Biochemist: Which surface does this antibody Fv cover? Our target is a GntR family transcriptional regulator from Streptomyces uncialis, possibly just one domain of it.

Target sequence: MRPKWQQIADEITRRIERGEYPERFQLSEVRLASEFGVNRDTVRKATKALRDSGLITNVPNMGTFVRPSADDRQADE

Starting design: VH: EVQLLESGGGLVQPGGSLRLSCAASGFTFSDYLMAWVRQAPGKGLEWVSLLIPEGGSTYYADSVKGRFTISRDNSKNTLFLQMNRLRVEDTAVYFCVRSLNPYRRLFKLWGRGTLVTVSS VL: DIQMTQSPSTLSASVGDRVTMTCRASQTYILLLAWYQQKPGKAPKLLIYQASKLASGIPSRFSGSGSGTEFTLTISSLQPDDVATYYCQQSKYSVTFGLGTKVEIK

This is the structural model for those sequences.
């Protein structure tokens, strides 16, 4: 059983894997809320989970973006 | 050099409590995702808990939710795991781990582990 | 939670052999798959991240591949130093490790 926010997070993950959302693609929480027929708080739960897992990132005053894979090597190096 | 050193393990009776500590050095502690991973004797790895640096969110394995609390003190570069209502199945070596980078749950830096034994 | 199924549980091979082990996820879209090596009495060591990227300091005989639900760790030429248990890991919402593949020399 998966809560609605998790279903949304799974769909965003699928889009990233398929290349529909390429690296640095900007997510729109407003558009996602409309697309999934949910309030923005439900989308924010999904994007928070994806941010906490490192798949997306917030850039202050710029928005929410798919995290580039180059970031993974930066701290290791 | 970068190090993690766990302490606080030991023998405890079922229903008891223990607090594990992990002293970190050699990196900007507050920037990194930190976690606890355990390994029961002769068994595989089991993730226990993690703490996200951005926003401070905590996550727990279902097996420990409501009993264990992860926390950190950035002024002392120390990660903690408070373990309450311990069970025999919590017996394991507990590893303190740090992420590969600030962003991902990819565990690059591991401590040596501290043994927790829960037994009557 | 996402379950990770590793196979085989134990693998015996000769020095110099190409060895391959697999990890299968119970859900699709695993983007952050990692592999770890653990020798007895030691902490695990990160080998591969993002399914196929080699971690710093890891010999080039190790490689990873796969996507979706099925992932493979390959050792191109098994060495004595590679005797260990290997774990895969996913980190989508929670963190889940596979049960491990123990690699032995014949």
């Amino acid at each position: 059983m998966r809560p609605k926010w998790q279903q949304i997070a799974d769909e965003i993950t699928r889009r990233i894997e398929r290349g529909e959302y390429p690296e640095r693609f900007q997510l729109s929480e407003v558009r996602l809320a409309s697309e999934f027929g949910v309030n923005r708080d439900t989308v924010r739960k999904a994007t928070k989970a994806l941010r906490d897992s490192g798949l997306i990132t917030n850039v202050p005053n710029m928005g929410t973006f798919v995290r580039p894979s180059a970031d993974d090597r930066q701290a290791d190096e | 050099e970068v190090q993690l050193l766990e302490s606080g393990g030991g023998l405890v009776q079922p229903g008891g409590s223990l607090r594990l500590s992990c002293a970190a050095s050699g990196f900007t502690f507050s920037d990194y995702l930190m976690a606890w991973v355990r390994q029961a004797p002769g068994k595989g790895l089991e993730w226990v808990s993690l703490l996200i640096p951005e926003g401070g969110s905590t996550y727990y394995a279902d097996s420990v939710k409501g009993r264990f609390t992860i926390s950190r003190d950035n002024s002392k570069n120390t990660l903690f795991l408070q373990m309450n209502r311990l069970r025999v199945e919590d017996t394991a070596v507990y590893f303190c781990v740090r992420s590969l980078n600030p962003y991902r749950r990819l565990f690059k830096l591991w401590g040596r582990g501290t043994l927790v034994t829960v037994s009557s | 939670d996402i379950q990770m199924t590793q196979s085989p549980s134990t693998l015996s091979a000769s020095v110099g052999d190409r060895v391959t082990m697999t990890c299968r996820a119970s859900q699709t879209y695993i983007l952050l798959l990692a592999w770890y090596q653990q020798k007895p009495g030691k902490a695990p060591k990160l080998l591969i991240y993002q399914a196929s990227k080699l971690a710093s300091g890891i010999p080039s005989r190790f490689s990873g591949s796969g996507s979706g639900t099925e992932f493979t760790l390959t050792i191109s030429s098994l060495q004595p130093d590679d005797v260990a248990t290997y774990y895969c890991q996913q980190s989508k919402y929670s963190v889940t490790f596979g049960l491990g593949t123990k690699v032995e020399i014949k």

Structural biologist: VL covers a helical face from Trp5 to Glu17, while VH lies over the helix end around Asp52. Both reach the following loop and the acidic tail around Asp72. All structures and binding effects here are predictions from modelled interfaces, with nothing measured. Numbering is sequential along each chain; binder residues carry VH or VL, and unlabelled ones are the target's.

Biochemist: What do VL Tyr29Phe, VL Ile30Phe and VL Ser56Lys do together?

Structural biologist: Predicted affinity is higher, making this the current lead. VL Tyr29 rested on Thr13 and Arg14; phenylalanine covers Thr13, Ile16, Glu17 and Leu55, a partly hydrophobic patch that may suit a ring without a hydroxyl. VL position 30 still has no stable contact, and VL position 56 loses its backbone hydrogen bond to Asp76. No replacement can take sole credit.

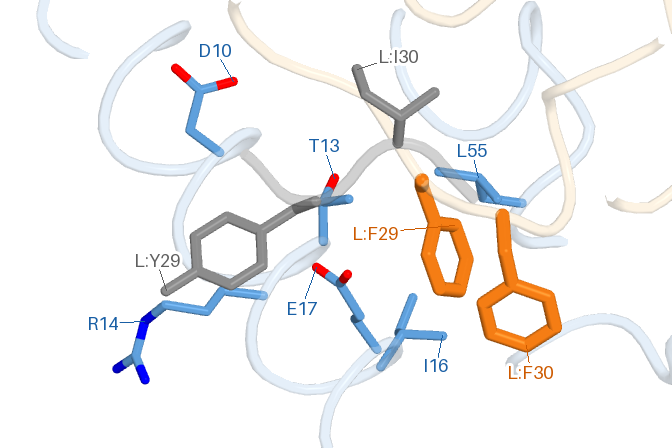
VL Tyr29Phe and VL Ile30Phe near Thr13, Ile16, Glu17 and Leu55, with old side chains gray, new ones orange and target residues blue. Dashes in these pictures mark polar contacts in a single prediction; a bond that most other predictions lack is treated as absent in the text.

Biochemist: How about VH Arg104Lys with VL Gln50Leu?

Structural biologist: Predicted binding is far weaker, with no reliable docking. VH Arg104, in CDR-H3, hydrogen-bonded to the Gly54 backbone and formed a salt bridge with Asp72; VL Gln50 bonded to Ser69 and Asp72. Lysine may not span both partners, and leucine's side chain cannot hydrogen-bond.

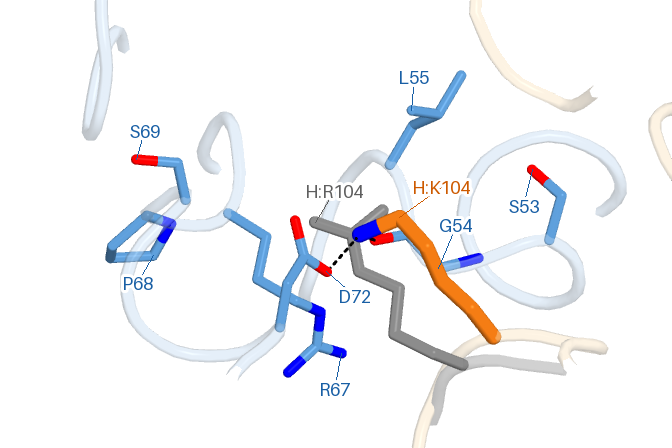
VH Arg104Lys beside Gly54, Arg67 and Asp72.

Biochemist: And VL Gln27Ile with VL Tyr93Ile?

Structural biologist: Predicted affinity is essentially unchanged, so the current lead stays. VL position 27 is peripheral either way. VL Tyr93, in CDR-L3, lay against Gln6, Ala9, Asp10 and Ala49, hydrogen-bonding to Asp10; isoleucine keeps only Ala49. Those lost contacts seem dispensable here.

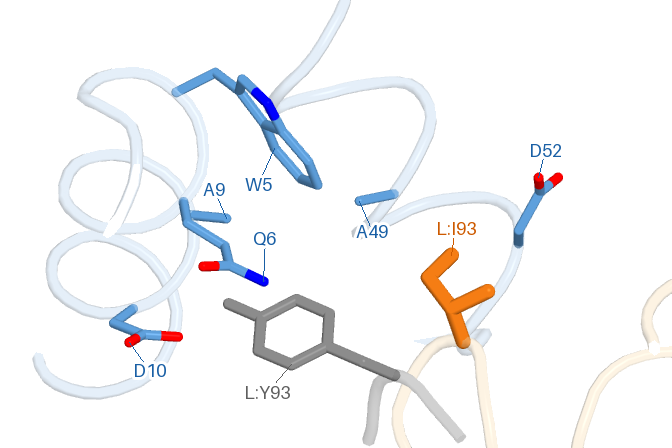
VL Tyr93Ile near Gln6, Ala9, Asp10 and Ala49.

Biochemist: What happens with VH Ile52Gln and VH Arg105Pro?

Structural biologist: Predicted affinity is much lower, and no convincing complex emerges. VH Ile52 leaned on Asp52, whose backbone accepted a hydrogen bond from VH Arg105. Proline cannot donate that bond and may distort CDR-H3, though glutamine could contribute too.

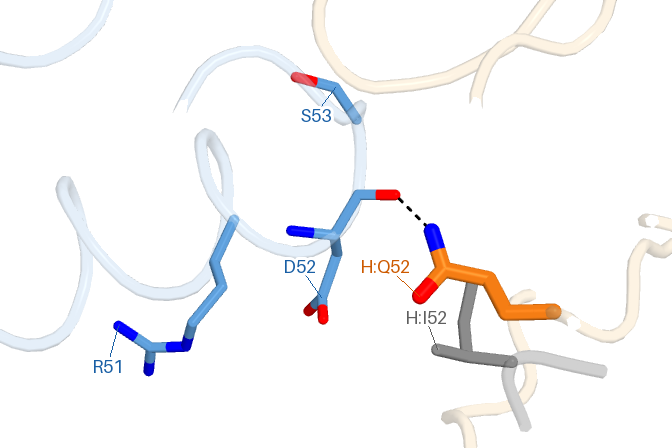
VH Ile52Gln beside Arg51, Asp52 and Ser53.

Biochemist: What about VH Ser57His with VH Lys108Arg?

Structural biologist: This variant has far weaker predicted binding and an uncertain placement. VH Ser57, in CDR-H2, hydrogen-bonded to Lys48, while VH Lys108 only brushed Asp76. A histidine ring might crowd the site, but these contacts hardly explain such a loss.

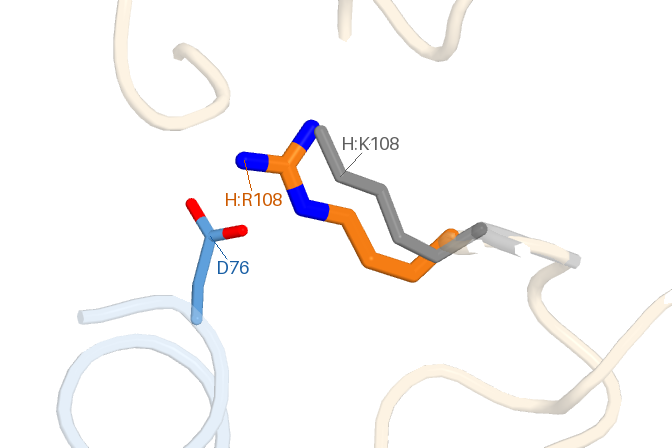
VH Lys108Arg near Asp76.

Biochemist: In CDR-L1, how do VL Thr28Val and VL Phe29Leu fare?

Structural biologist: Predicted binding is about level, and neither is kept. VL position 28 loses a marginal touch on Glu17, and leucine gives up the patch VL Phe29 covered. New contacts, including VL Phe30 on Asp10 and VH Glu54 on Arg51, may compensate.

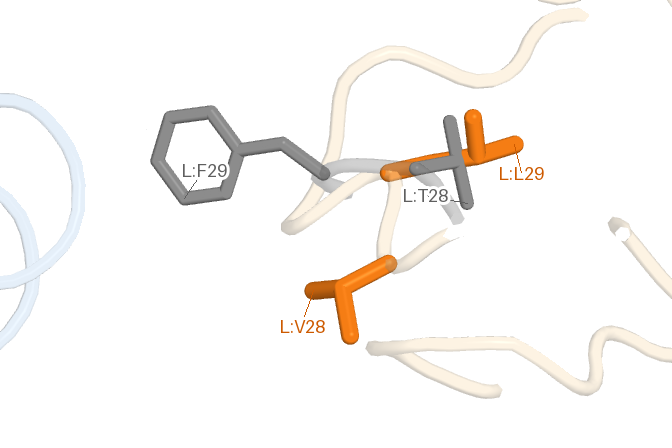
VL Phe29Leu and VL Thr28Val, with the old binder laid onto the new pose and no target residue close enough to draw.

Biochemist: Take VH Arg104Gln with VL Lys92Asn.

Structural biologist: Predicted affinity is far lower, without a dependable pose. VH Arg104 paired with Asp72, and VL Lys92 paired with Asp10 while touching Thr13. Neutral amides cannot form either salt bridge, which may matter, although the two effects cannot be separated.

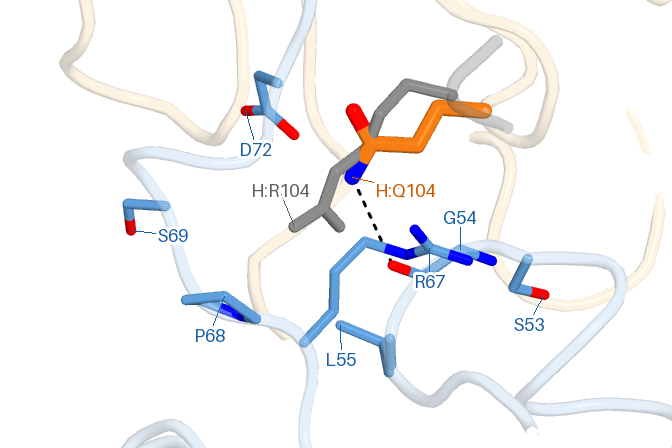
VH Arg104Gln near Gly54, Arg67 and Asp72.

Biochemist: What follows from VH Asn101Trp and VL Lys56Asn?

Structural biologist: Much weaker predicted binding, with no settled arrangement. VH Asn101, in CDR-H3, sat against Ala75, and VL Lys56 just grazed Asp76. Tryptophan may be too bulky beside the tail, and asparagine removes a positive charge near acidic residues.

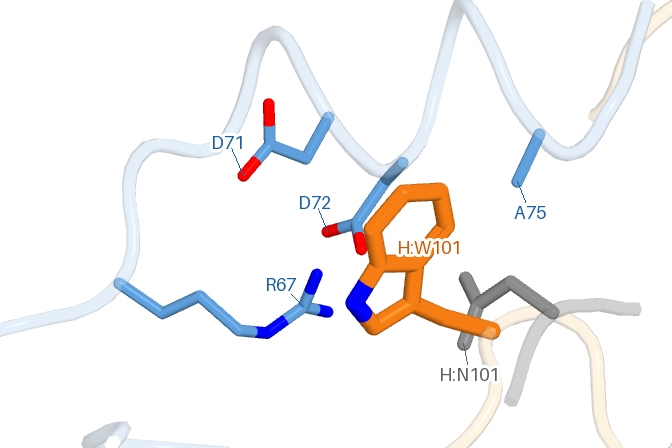
VH Asn101Trp near Arg67, Asp71, Asp72 and Ala75.

Biochemist: And VH Asn101Tyr with VL Ser91Tyr?

Structural biologist: Predicted affinity is again far lower, and the docking is unreliable. Large rings replace small side chains that touched Ala75 and, faintly, Ser53. Crowding is plausible at either site, though VH position 101 now looks unsuited to aromatics.

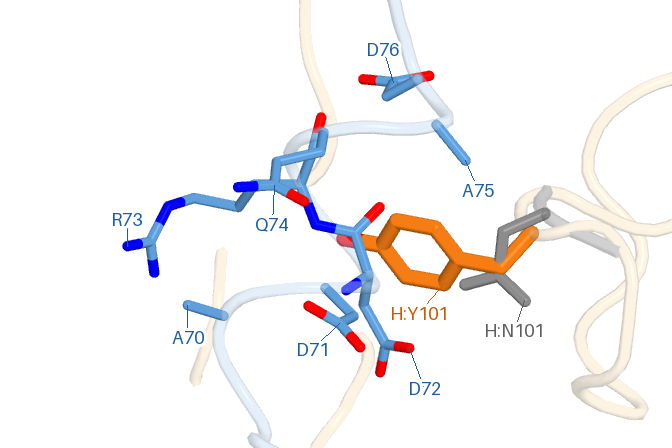
VH Asn101Tyr near Asp71, Asp72 and Ala75, with the variant laid onto the earlier design's pose.

Biochemist: How does VH Tyr32Asp with VL Phe29Tyr compare?

Structural biologist: Its predicted binding is far weaker, with no trustworthy placement. VH Tyr32, in CDR-H1, scarcely reached Ala75, while VL Phe29 covered the Ile16 patch. The starting design docked with VL Tyr29, so I suspect the aspartate, perhaps repelled by the acidic tail.

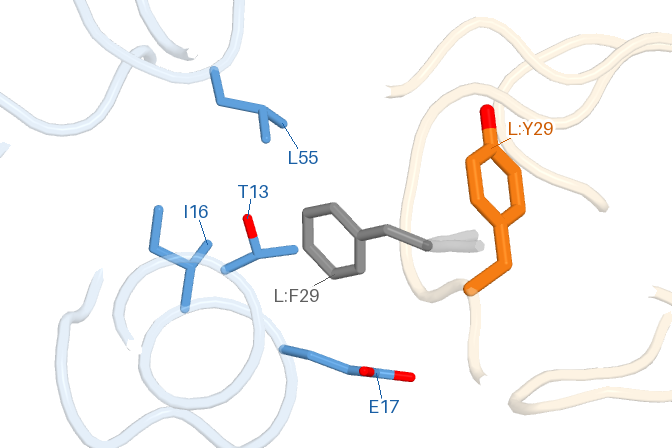
VL Phe29Tyr near Thr13, Ile16, Glu17 and Leu55, with the variant laid onto the earlier design's pose.

Biochemist: What do VH Arg104Phe and VH Leu106Phe give?

Structural biologist: Higher predicted affinity, and this variant becomes the current lead. VH position 104 trades its Gly54 hydrogen bond and Asp72 salt bridge for packing against Gly54 and Leu55. Glycine leaves room for a flat ring, so nonpolar contact may substitute for those bonds. VH position 106, formerly grazing Asp72, has no lasting contact. The binder also shifts, letting the VL Phe30 backbone bond to Glu17, so the credit is uncertain.

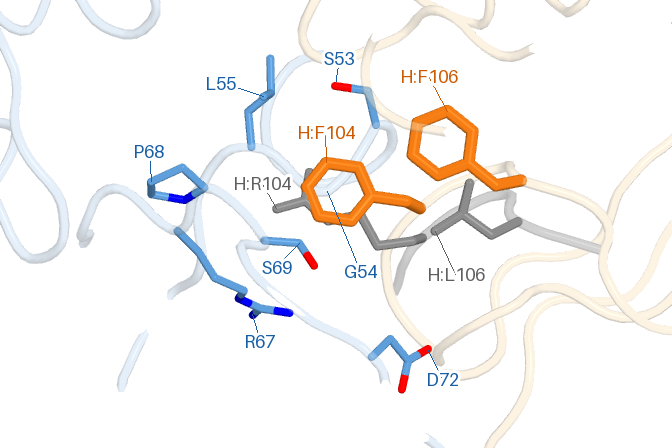
VH Arg104Phe and VH Leu106Phe, with Gly54, Leu55, Arg67 and Asp72.

Biochemist: What about VH Ile52Arg with VH Asn101Asp?

Structural biologist: Predicted binding is stronger, and both pass into the current lead. VH Asn101 had no stable partner after the shift; aspartate forms a salt bridge with Arg67 and hydrogen-bonds to the Asp71 backbone. VH position 52 goes from resting on Asp52 to skimming it and Arg51. The new charge pair is the likelier cause, though it is not isolated.

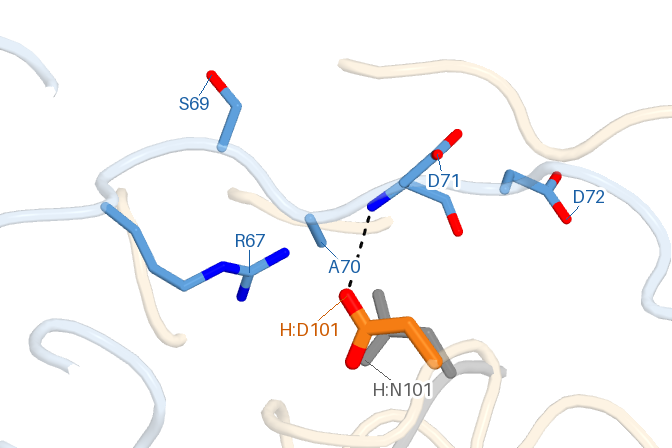
VH Asn101Asp beside Arg67, Ala70 and Asp71.

Biochemist: Suppose we apply VH Asp101Asn and VH Phe104Arg.

Structural biologist: Predicted affinity is lower, so the current lead stands. Asparagine loses the Arg67 salt bridge and the Asp71 bond. The pose moves, and arginine regains its bonds to Gly54 and Asp72 but gives up the ring's contacts with Leu55, Ser69 and Ala70. Together, aspartate and phenylalanine appear to fit better.

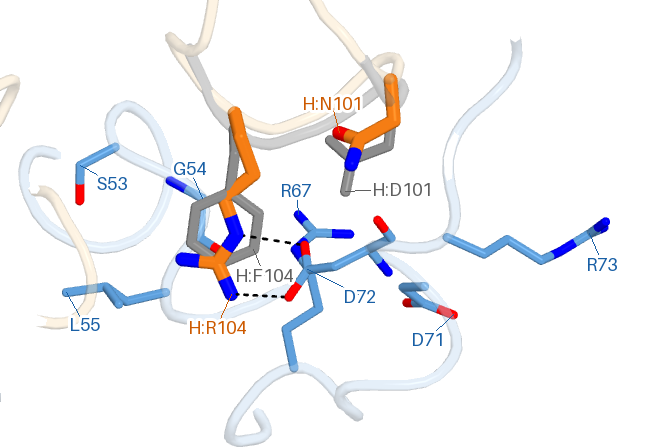
VH Phe104Arg and VH Asp101Asn near Gly54, Leu55, Arg67 and Asp72.

Biochemist: And VH Asp101Glu with VH Tyr103Asn?

Structural biologist: The pair gives weaker predicted binding. Glutamate keeps the charge but loses the salt bridge and backbone bond, barely reaching Arg67 and Ala70, which suggests that length matters. VH position 103 still touches Arg67, though losing its ring may also cost something.

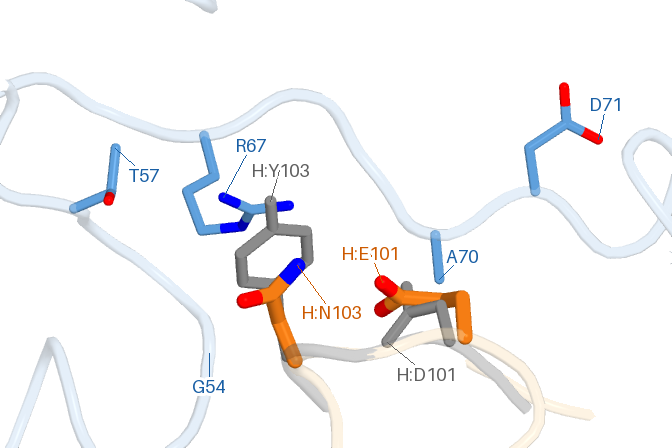
VH Tyr103Asn and VH Asp101Glu near Arg67, Ala70 and Asp71.

Biochemist: How do VH Asp101Asn and VL Lys56Ser fare?

Structural biologist: Predicted affinity is far lower, and no credible pose remains. VH Asp101 held Arg67, while VL Lys56, in CDR-L2, had come to lie against Asp72 and hydrogen-bond with it. Removing both charges may release the tail at two points.

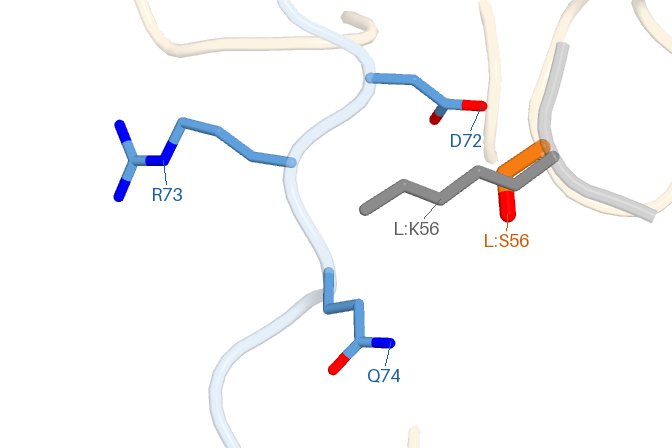
VL Lys56Ser near Asp72, Arg73 and Gln74.

Biochemist: What about VH Tyr59His with VL Gln50Glu?

Structural biologist: Predicted binding is weaker. Histidine still rests on Asp52 but lacks the hydrogen bonds VH Tyr59 made to it and Lys48, perhaps for want of reach. At VL position 50, glutamate retains a bond to the Ala70 backbone but loses the one to Pro68, plausibly because a carboxylate cannot donate to a carbonyl.

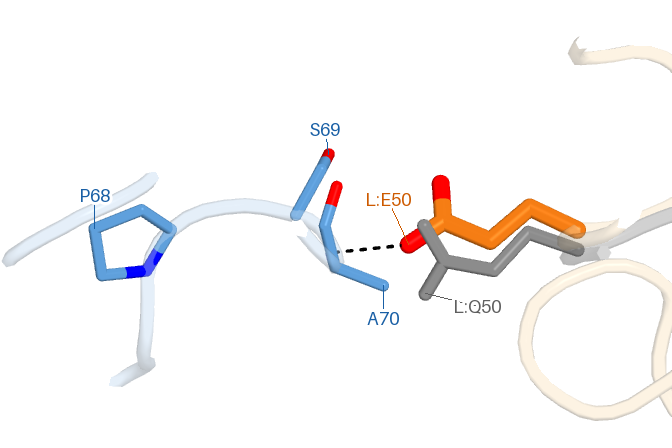
VL Gln50Glu beside Pro68, Ser69 and Ala70.

Biochemist: Which design comes out best overall?

Structural biologist: The one carrying VH Ile52Arg, VH Asn101Asp, VH Arg104Phe and VH Leu106Phe, plus VL Tyr29Phe, VL Ile30Phe and VL Ser56Lys. Its predicted affinity is far higher than the starting design's, and its interface is modelled with confidence.

Final design: VH: EVQLLESGGGLVQPGGSLRLSCAASGFTFSDYLMAWVRQAPGKGLEWVSLLRPEGGSTYYADSVKGRFTISRDNSKNTLFLQMNRLRVEDTAVYFCVRSLDPYFRFFKLWGRGTLVTVSS VL: DIQMTQSPSTLSASVGDRVTMTCRASQTFFLLLAWYQQKPGKAPKLLIYQASKLAKGIPSRFSGSGSGTEFTLTISSLQPDDVATYYCQQSKYSVTFGLGTKVEIK

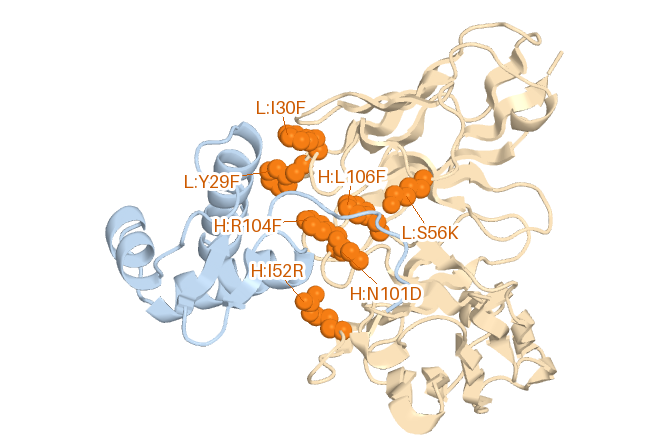
The whole final complex, with the target pale blue, the binder pale orange and side chains that differ from the start as orange spheres.

Biochemist: So what does this target want from a binder?

Structural biologist: The predictions favor a short acid at VH position 101 facing Arg67, and a flat hydrophobic ring at VH position 104 over Gly54 and Leu55. Around them, they favor hydrogen-bond donors: VH Tyr59 for Lys48 and Asp52, VH Arg105 for the Asp52 backbone, and VL Gln50 for the backbone at Pro68 and Ala70. VL Lys56 and VH Lys108 supply positive charge beside Asp72. Hydrophobic CDR-L1 residues cover the helical face around Glu17, though VL positions 29 and 93 tolerated smaller aliphatic side chains in an earlier lead.

They argue against aromatics or glutamate at VH position 101, lysine or glutamine at VH position 104, proline at VH position 105, and acids at VH position 32 or VL position 50. Each warning rests on paired replacements, so the blame is inferred.